Designing a minibinder against a DUF507 family protein

Let's begin with a phenylalanine, its ring sitting among the leucines and valines of a helical surface. It belongs to our target, a DUF507 family protein from a Deltaproteobacteria bacterium, and facing it is a 93-residue minibinder. Every structure and outcome here is computed rather than measured.

Our target: MGTMRPSAAQLQRVAELLAKRLVAADVLTLDAPEEAVKARFAALLARNFEEEAEIEREAAAEAERVVRRGAPGVRREELDLRRVEQLVKQRIAERRGFAL

Our starting binder: SVRKAAALIRAVLGEFLEEEEDPEVIEIFLRLIARGDKTEARRAKRIIKALAEEEEEEEEEEEVLEKFEKRFAKLMRKARKILAAAGLVSEKQ

Modelled complex:
């Protein structure tokens, strides 16, 4: 299970399905055309996944530094790049207030 | 089984996802639903892996469904607030 980078078409599809569910719940009045609501939804989703990708890139860079330098009290086997990257990703997300 | 996992996801996300065949779109929904809960994120990852490998059995179906439905409702509530702040929707009450 690698990190999947959703395409614009996939995100647009997800946004359309979520907007349809939101309208069907009948708890909102649309103050704009449905198309504008869908477009905003798609933009929100794109920004969410873009921020996750930024966090992943930052985590990869930091993980490389940690593995190269080593860490006191941590065994070499526990310092493999993938494990360090996941730990760093969680730390960066928490710092940004981003929910992973 | 894979069929059970797919049925649970479709039950949580409604019948309109029953026609969705792209497993990547389903994965996107699972990732969105699990955001903000480490336990649910681990579950979502296990379900996605089971769907890809078709070898693992699911945990209690009813507990998984209930958890995902709650997360989906939270996602929709968050989306509603953001859209309202942008002036695109108003609450009916």
């Amino acid at each position: 299970m690698g990190t999947m980078r959703p395409s614009a078409a996939q995100l647009q599809r997800v946004a359309e399905l979520l907007a349809k569910r939101l309208v069907a719940a009948d708890v909102l009045t649309l103050d704009a055309p449905e198309e504008a609501v869908k477009a905003r939804f798609a933009a929100l989703l794109a920004r969410n996944f873009e921020e996750e990708a930024e966090i992943e890139r930052e985590a990869a860079a930091e993980a490389e530094r940690v593995v190269r330098r080593g860490a006191p009290g941590v065994r070499r086997e526990e310092l493999d790049l993938r494990r360090v990257e996941q730990l760093v990703k969680q730390r960066i997300a928490e710092r940004r207030g981003f929910a992973l | 089984s894979v069929r059970k996992a797919a049925a649970l996801i479709r039950a949580v996300l409604g019948e309109f996802l029953e026609e969705e065949e792209d497993p990547e779109v389903i994965e996107i929904f699972l990732r969105l639903i699990a955001r903000g809960d480490k336990t649910e994120a681990r579950r979502a990852k296990r379900i996605i892996k089971a769907l890809a490998e078709e070898e693992e059995e699911e945990e209690e179906e009813e507990e998984v469904l209930e958890k995902f439905e709650k997360r989906f409702a939270k996602l929709m509530r968050k989306a509603r607030k953001i859209l309202a702040a942008a002036g695109l929707v108003s609450e009916k009450q």

The binder lays its first, second and fourth helices against the target, and its tail pairs with a target strand. At each step we swap binder residues and compare the variant with the current lead, the best design so far. Residues belong to the binder unless I call them the target's.

1. The variant with Arg31→Asn, Gly36→Val, Arg46→Phe and Arg80→Met is predicted to be far less able to bind. In the lead, Arg31 on helix 2 hydrogen-bonds to the backbone of target Met4, rests on target Phe49 and forms a salt bridge with target Glu52. Arg80 lies against target Leu28, while the other two make no steady contact. The variant cannot be placed reliably, so the loss of Arg31's reach is only a suspect.

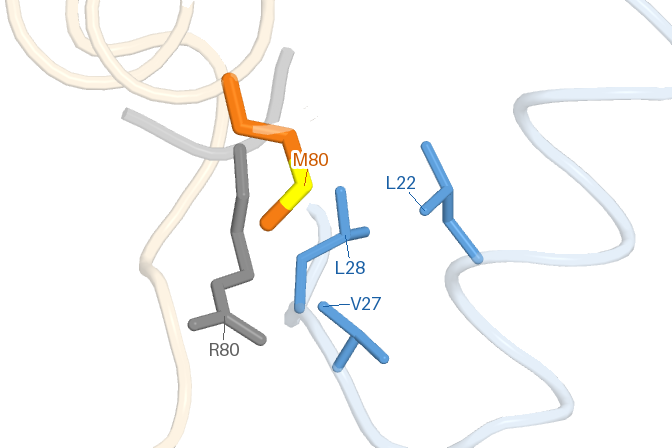
Arg80→Met, with the old side chain in gray, the new in orange, and target Leu22, Val27 and Leu28 in blue. Dashes in these pictures mark polar contacts in a single prediction; the text counts only contacts that most of the models share.

2. The predicted effect of Arg35→Ala on binding is strongly negative. This loop arginine leans on target Ala99, near the end of that chain, and without it no convincing complex emerges. Perhaps a methyl group cannot span the gap, though so modest a contact hardly explains so large a loss.

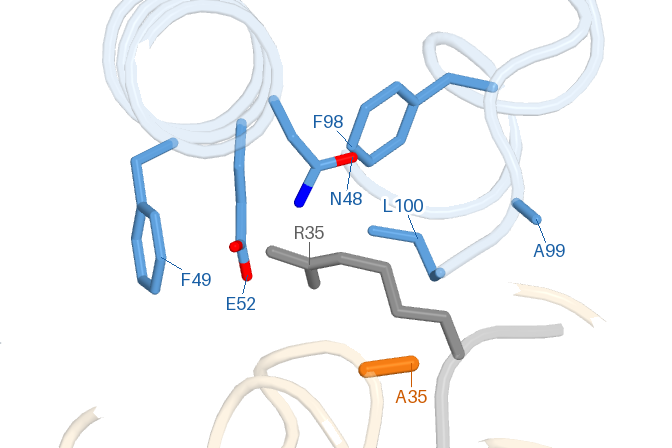
Arg35→Ala beside target Asn48, Glu52, Ala99 and Leu100.

3. Consider Lys92→Arg. Relative to the current lead, computed affinity is lowered. In the tail, Lys92 pairs its charge with target Asp26, bonds backbone to backbone with target Val27 and touches target Leu28. Arginine keeps the charge, yet the variant's placement is uncertain, and the contacts don't tell us why.

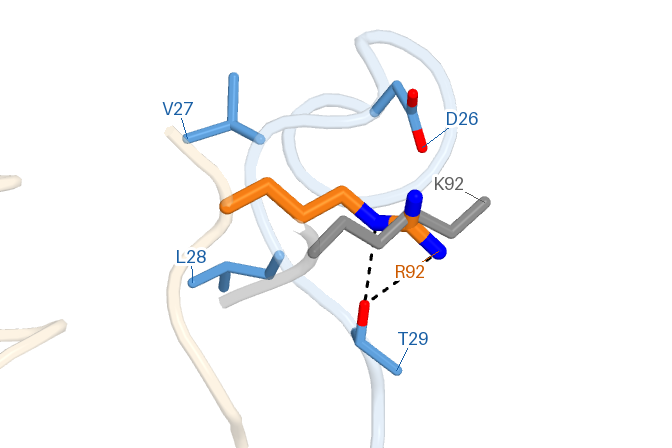
Lys92→Arg beside target Asp26, Val27, Leu28 and Thr29.

4. With Ile28→Leu, Arg31→Ile, Leu88→Val and Ser90→Phe, modelled target engagement is sharply reduced. Ile28 normally nestles among target Pro6, Gln10, Val14 and Phe49, while Leu88 and Ser90 fasten the tail along target Thr29, Asp31 and Ala32. The swaps at 31 and 90 remove side-chain hydrogen bonding in separate regions. That may be the cost, but we have no trustworthy structure to check.

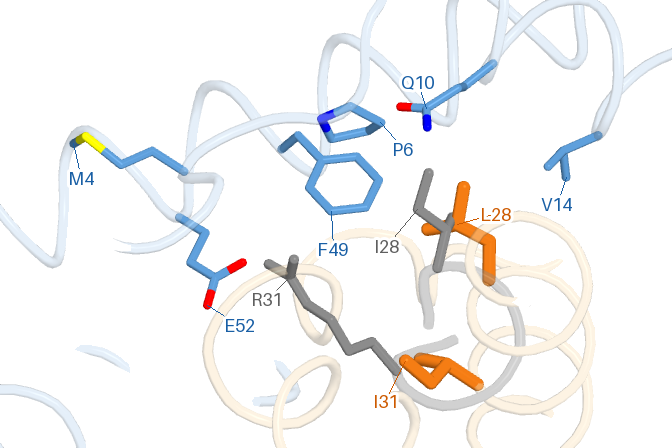
Ile28→Leu and Arg31→Ile among target Met4, Pro6, Gln10, Val14, Phe49 and Glu52.

5. Glu15→Val, Arg80→Ile and Lys92→Arg together are expected to leave the binder better able to bind. Val15 grazes target Arg13, Leu17 and Arg21, where glutamate had no steady partner. Ile80, on helix 4, covers target Leu22 as well as Leu28, and Arg92 keeps lysine's contacts while adding target Thr29. Elsewhere, Glu19 and Glu21 replace Glu20 in pairing with target Arg13, Leu8 meets target Arg21, and Met76 leaves target Leu22. Since Lys92→Arg alone did worse, the hydrophobic swaps plausibly supply the gain. All three go forward in the new lead.

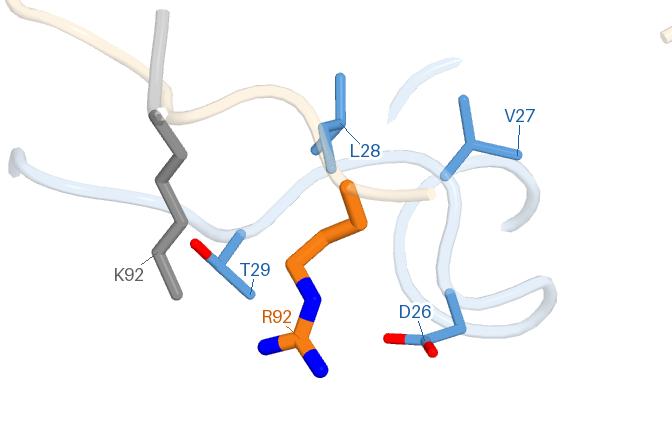
Lys92→Arg near target Asp26 through Thr29, with the old binder laid onto the new pose.

6. The computed effect of Ala11→Asp, Leu32→Glu, Arg35→Tyr and Leu83→Tyr on binding is heavily negative. In the lead, Leu32 sits against target Leu45 and Phe49, an oily home for a carboxylate. Leu83 fits against target Arg40, Phe41 and Leu44, where tyrosine may be too bulky. Arg35 holds target Ala99 and Leu100, and Ala11 only brushes target Arg21. The variant finds no dependable arrangement, and we can't divide the blame.

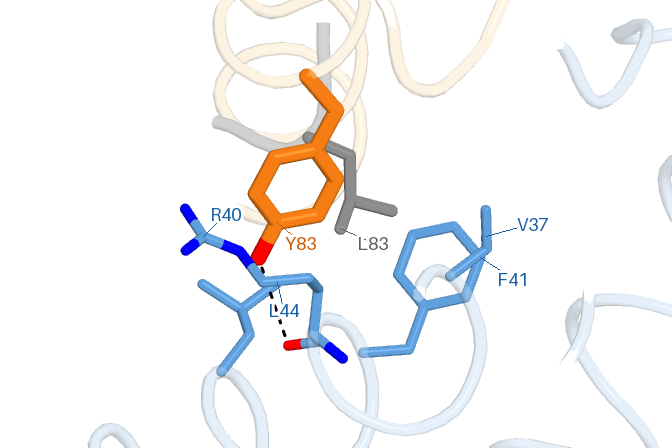
Leu83→Tyr beside target Val37, Arg40, Phe41 and Leu44.

7. Consider Leu8→Val, Phe29→Val, Arg35→Gln and Lys38→Ser. Predicted affinity falls far below the current lead's. Leu8 had rested on target Arg21 and Leu22, while Phe29 and Lys38 only skimmed target Leu18 and Thr3, respectively. Every side chain shrinks, and the binding geometry becomes unclear. Losing Arg35 again could matter, but this step doesn't isolate it.

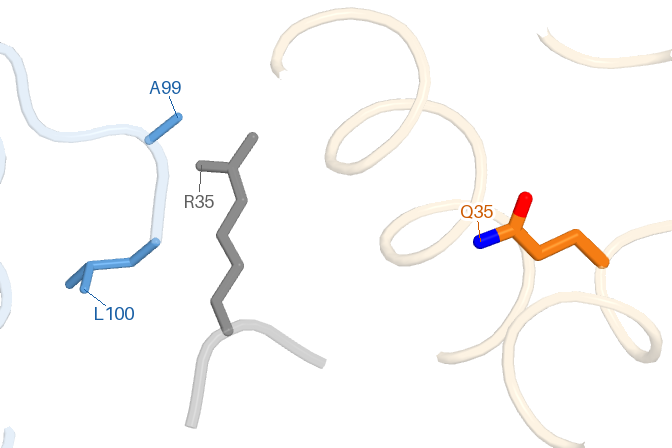
Arg35→Gln near target Ala99 and Leu100, with the variant laid onto the earlier design's pose.

8. With Val25→Ala, predicted engagement of the target is reduced. Valine, on helix 2, presses against target Gln10 and Arg13, whereas alanine merely grazes target Val14. Remember that long polar side chains have hydrocarbon stems. Valine's branches probably use those as a packing surface that alanine cannot reach.

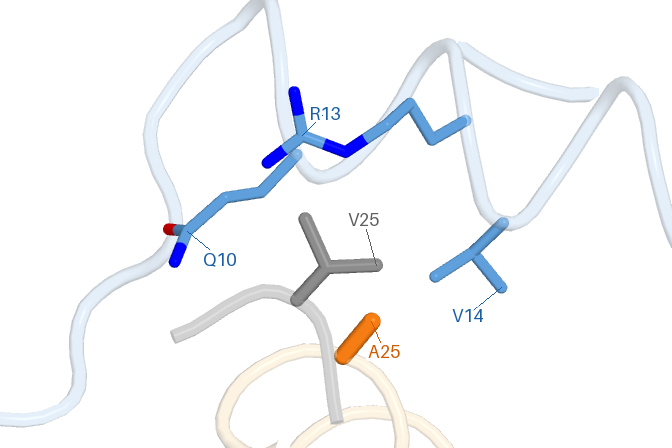
Val25→Ala beside target Gln10, Arg13 and Val14.

9. The variant with Met76→Phe, Gly87→Lys, Leu88→Asn and Ser90→His is predicted to be much less able to bind. Met76 had contacted target Leu18 and Phe41, and Gly87 lay at the fringe of target Asp31. Leu88's side chain covered target Ala32 and Arg40, and Ser90 hydrogen-bonded to target Asp31. Remodelling this turn may upset the strand pairing, although the new contacts can't be read with any confidence.

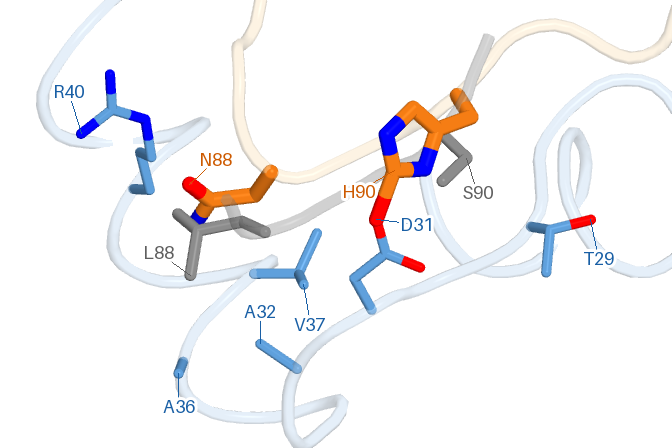
Leu88→Asn and Ser90→His near target Thr29, Asp31, Ala32 and Arg40.

10. The modelled effect of Glu19→Asp, Arg31→Lys and Leu88→Arg on binding is strongly negative. The first two keep their charges but shorten the reach toward target Arg13 and Glu52, respectively. The third brings a positive charge to where leucine lay against target Arg40. Either strained salt bridges or repulsion would make sense, but no clear complex forms to settle it.

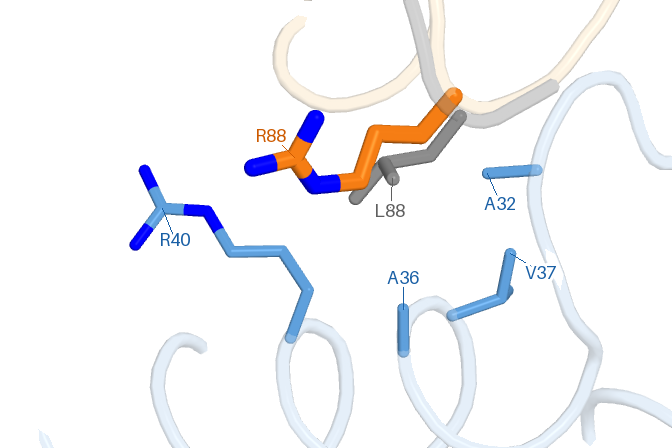
Leu88→Arg beside target Ala32, Ala36, Val37 and Arg40.

11. Consider Ile28→Val, Ala79→Leu, Leu83→Gly and Val89→Glu. Expected affinity is greatly lowered. In the lead, Ile28 meets target Pro6, Gln10 and Phe49, Ala79 meets target Phe41, and Val89 lies against target Leu28 and Val37. With the variant's position unresolved, we can only reason from chemistry: glycine removes Leu83's packing and may loosen its helix, while glutamate puts charge on a nonpolar patch.

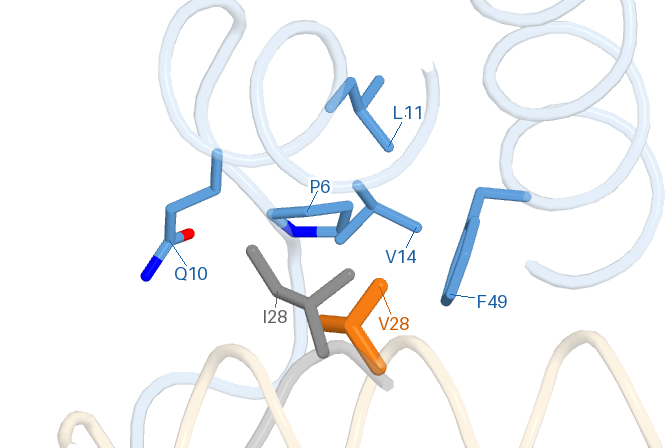
Ile28→Val among target Pro6, Gln10, Leu11, Val14 and Phe49.

12. With Leu83→Asn, computed target engagement is sharply reduced. Here a single swap is enough to leave us without a credible complex. Asparagine is close to leucine in size, but polar. I infer that the surface formed by target Phe41, Leu44 and the stem of Arg40 needs a hydrophobic partner.

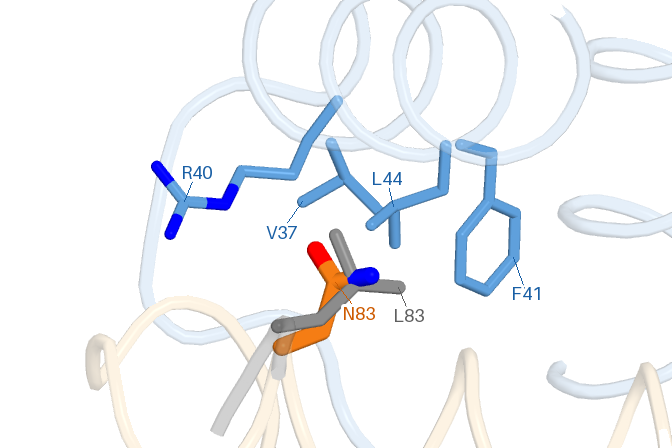
Leu83→Asn beside target Val37, Arg40, Phe41 and Leu44.

13. Arg31→Asn, Leu75→Phe and Val89→Ala are predicted to leave the binder less able to bind. Asn31 touches target Met4 and Phe49 but lacks arginine's hydrogen bond and salt bridge. Ala89 keeps target Leu28 and loses target Val37. Phe75 settles on target Leu45 and Asn48, where leucine made little contact. Elsewhere, helix 1 contacts shift, and Glu21 loses its bridge to target Arg13. The added packing apparently doesn't repay the losses.

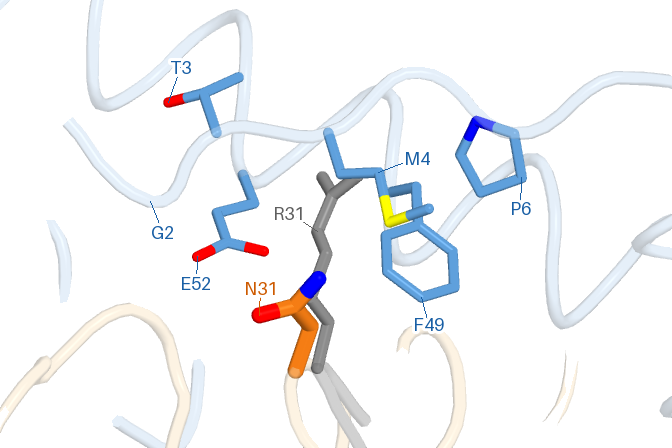
Arg31→Asn near target Thr3, Met4, Phe49 and Glu52.

14. The expected effect of Val12→Gln, Ile28→Met, Gly36→Arg and Leu83→Val on binding is severely negative. Val12 had lain on target Leu17 and Arg21, and Gly36's backbone had bonded to target Glu52. These swaps add polarity to helix 1, constrain a loop and reshape the hydrophobic contacts at 28 and 83. Any could contribute, and the variant docks too uncertainly to say more.

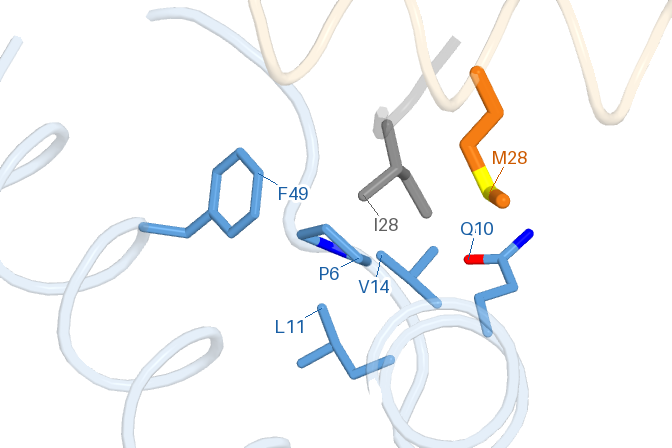
Ile28→Met near target Pro6, Gln10, Val14 and Phe49, with the variant laid onto the earlier design's pose.

15. Consider Ser90→Thr. Relative to the current lead, predicted affinity is raised. Threonine keeps serine's backbone pairing with target Thr29 and its hydrogen bonds to target Asp31. Farther off, Arg71 gains contact with target Leu100. The unchanged local contacts don't explain the gain, but threonine's preference for strands may steady the tail. We carry Thr90 forward.

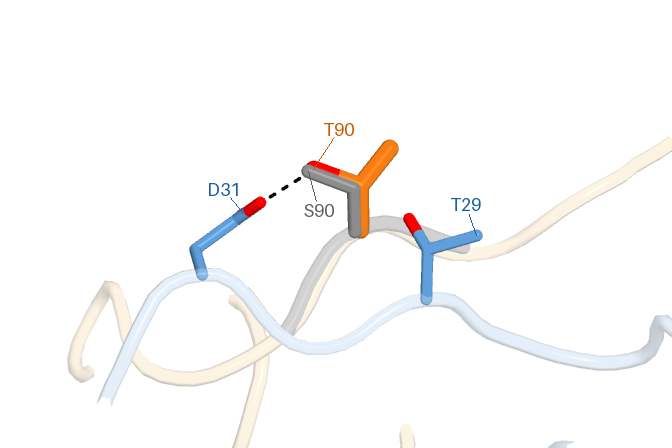
Ser90→Thr beside target Thr29 and Asp31.

16. With Arg10→Ala, Ile28→Val, Glu54→Gly and Ala79→Ile, modelled target engagement is improved. Ile79 reaches target Leu44 as well as Phe41, and Val28 keeps isoleucine's partners while adding target Val14. Positions 10 and 54 have no steady contact before or after. Met76 lets go of target Phe41, and Arg92 loses its salt bridge to target Asp26. Fuller packing at 79 is an appealing explanation, though no swap is isolated. All four join the lead.

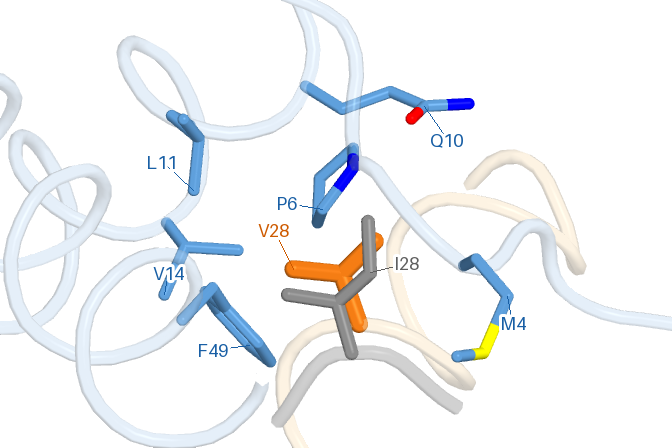
Ile28→Val among target Met4, Pro6, Gln10, Val14 and Phe49.

17. The variant with Val15→Tyr, Leu32→Tyr, Leu88→Val and Arg92→Glu is predicted to be far less able to bind. Yet Tyr15 still meets target Leu17, and Val88 keeps leucine's contacts. Tyr32 adds target Leu11 and a hydrogen bond to the backbone of target Leu45, and Glu92 bonds to target Thr29. Helix 4 gains contacts, while Leu8, Glu21 and Glu24 lose theirs with target Leu18, Arg13 and Gln10, respectively. Crowding at 32, or repulsion between Glu92 and target Asp26, is conceivable, but the contacts don't account for the size of the drop.

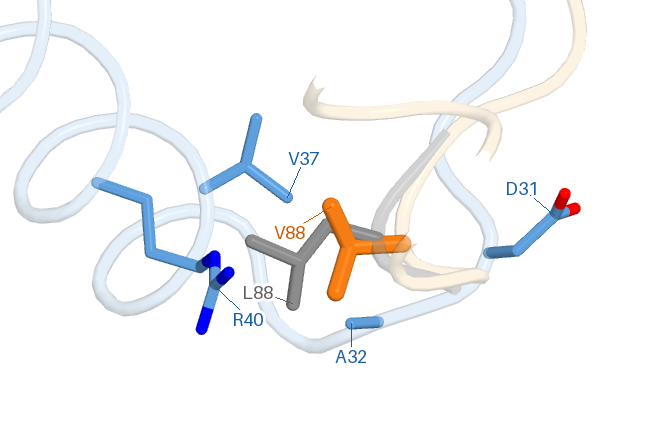
Leu88→Val beside target Asp31, Ala32, Val37 and Arg40.

Our best design, then, comes from step 16 and is predicted to bind far better than the start. It carries Arg10→Ala, Glu15→Val, Ile28→Val, Glu54→Gly, Ala79→Ile, Arg80→Ile, Ser90→Thr and Lys92→Arg.

Its sequence: SVRKAAALIAAVLGVFLEEEEDPEVIEVFLRLIARGDKTEARRAKRIIKALAEGEEEEEEEEEVLEKFEKRFAKLMRKIIKILAAAGLVTERQ

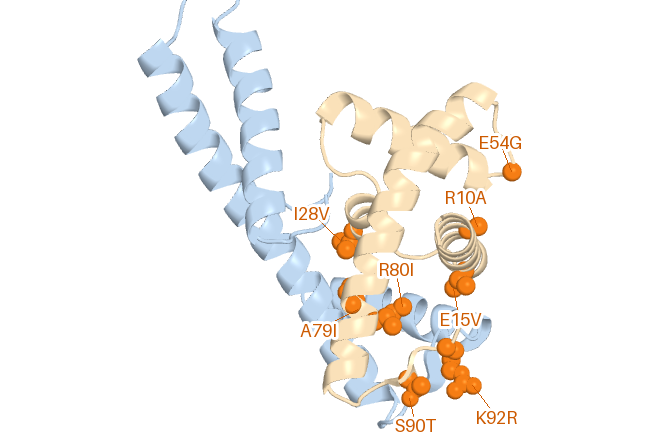
The final complex, with the target in pale blue, the binder in pale orange and the side chains that differ from the start as orange spheres.

So what does this target want? The predictions favor a hydrophobic face on helix 4: Leu83 and Ile79 over the target's Phe41, our opening phenylalanine, and Ile80 against target Leu22 and Leu28. On helix 2 they favor aliphatic side chains, with valine at 25, valine or isoleucine at 28 and leucine at 32. Helix 1 offers nonpolar residues at 8, 12, 15 and 16 to the surface around target Leu17 and Leu18.

At the rim, they favor arginine at 31 and 35, reaching toward the target's two ends, and glutamates near target Arg13. In the tail, they favor Leu88 and Val89 for packing and threonine at 90 for strand pairing with a hydroxyl toward target Asp31. Position 92 stays positive in every lead, although arginine alone does worse than lysine.

The clearest things to avoid, from single swaps, are a polar residue like asparagine at 83 and trimming 25 or 35 to alanine. The combined swaps warn more tentatively against replacing Arg31, or putting charge into the nonpolar contacts at 32, 88 and 89.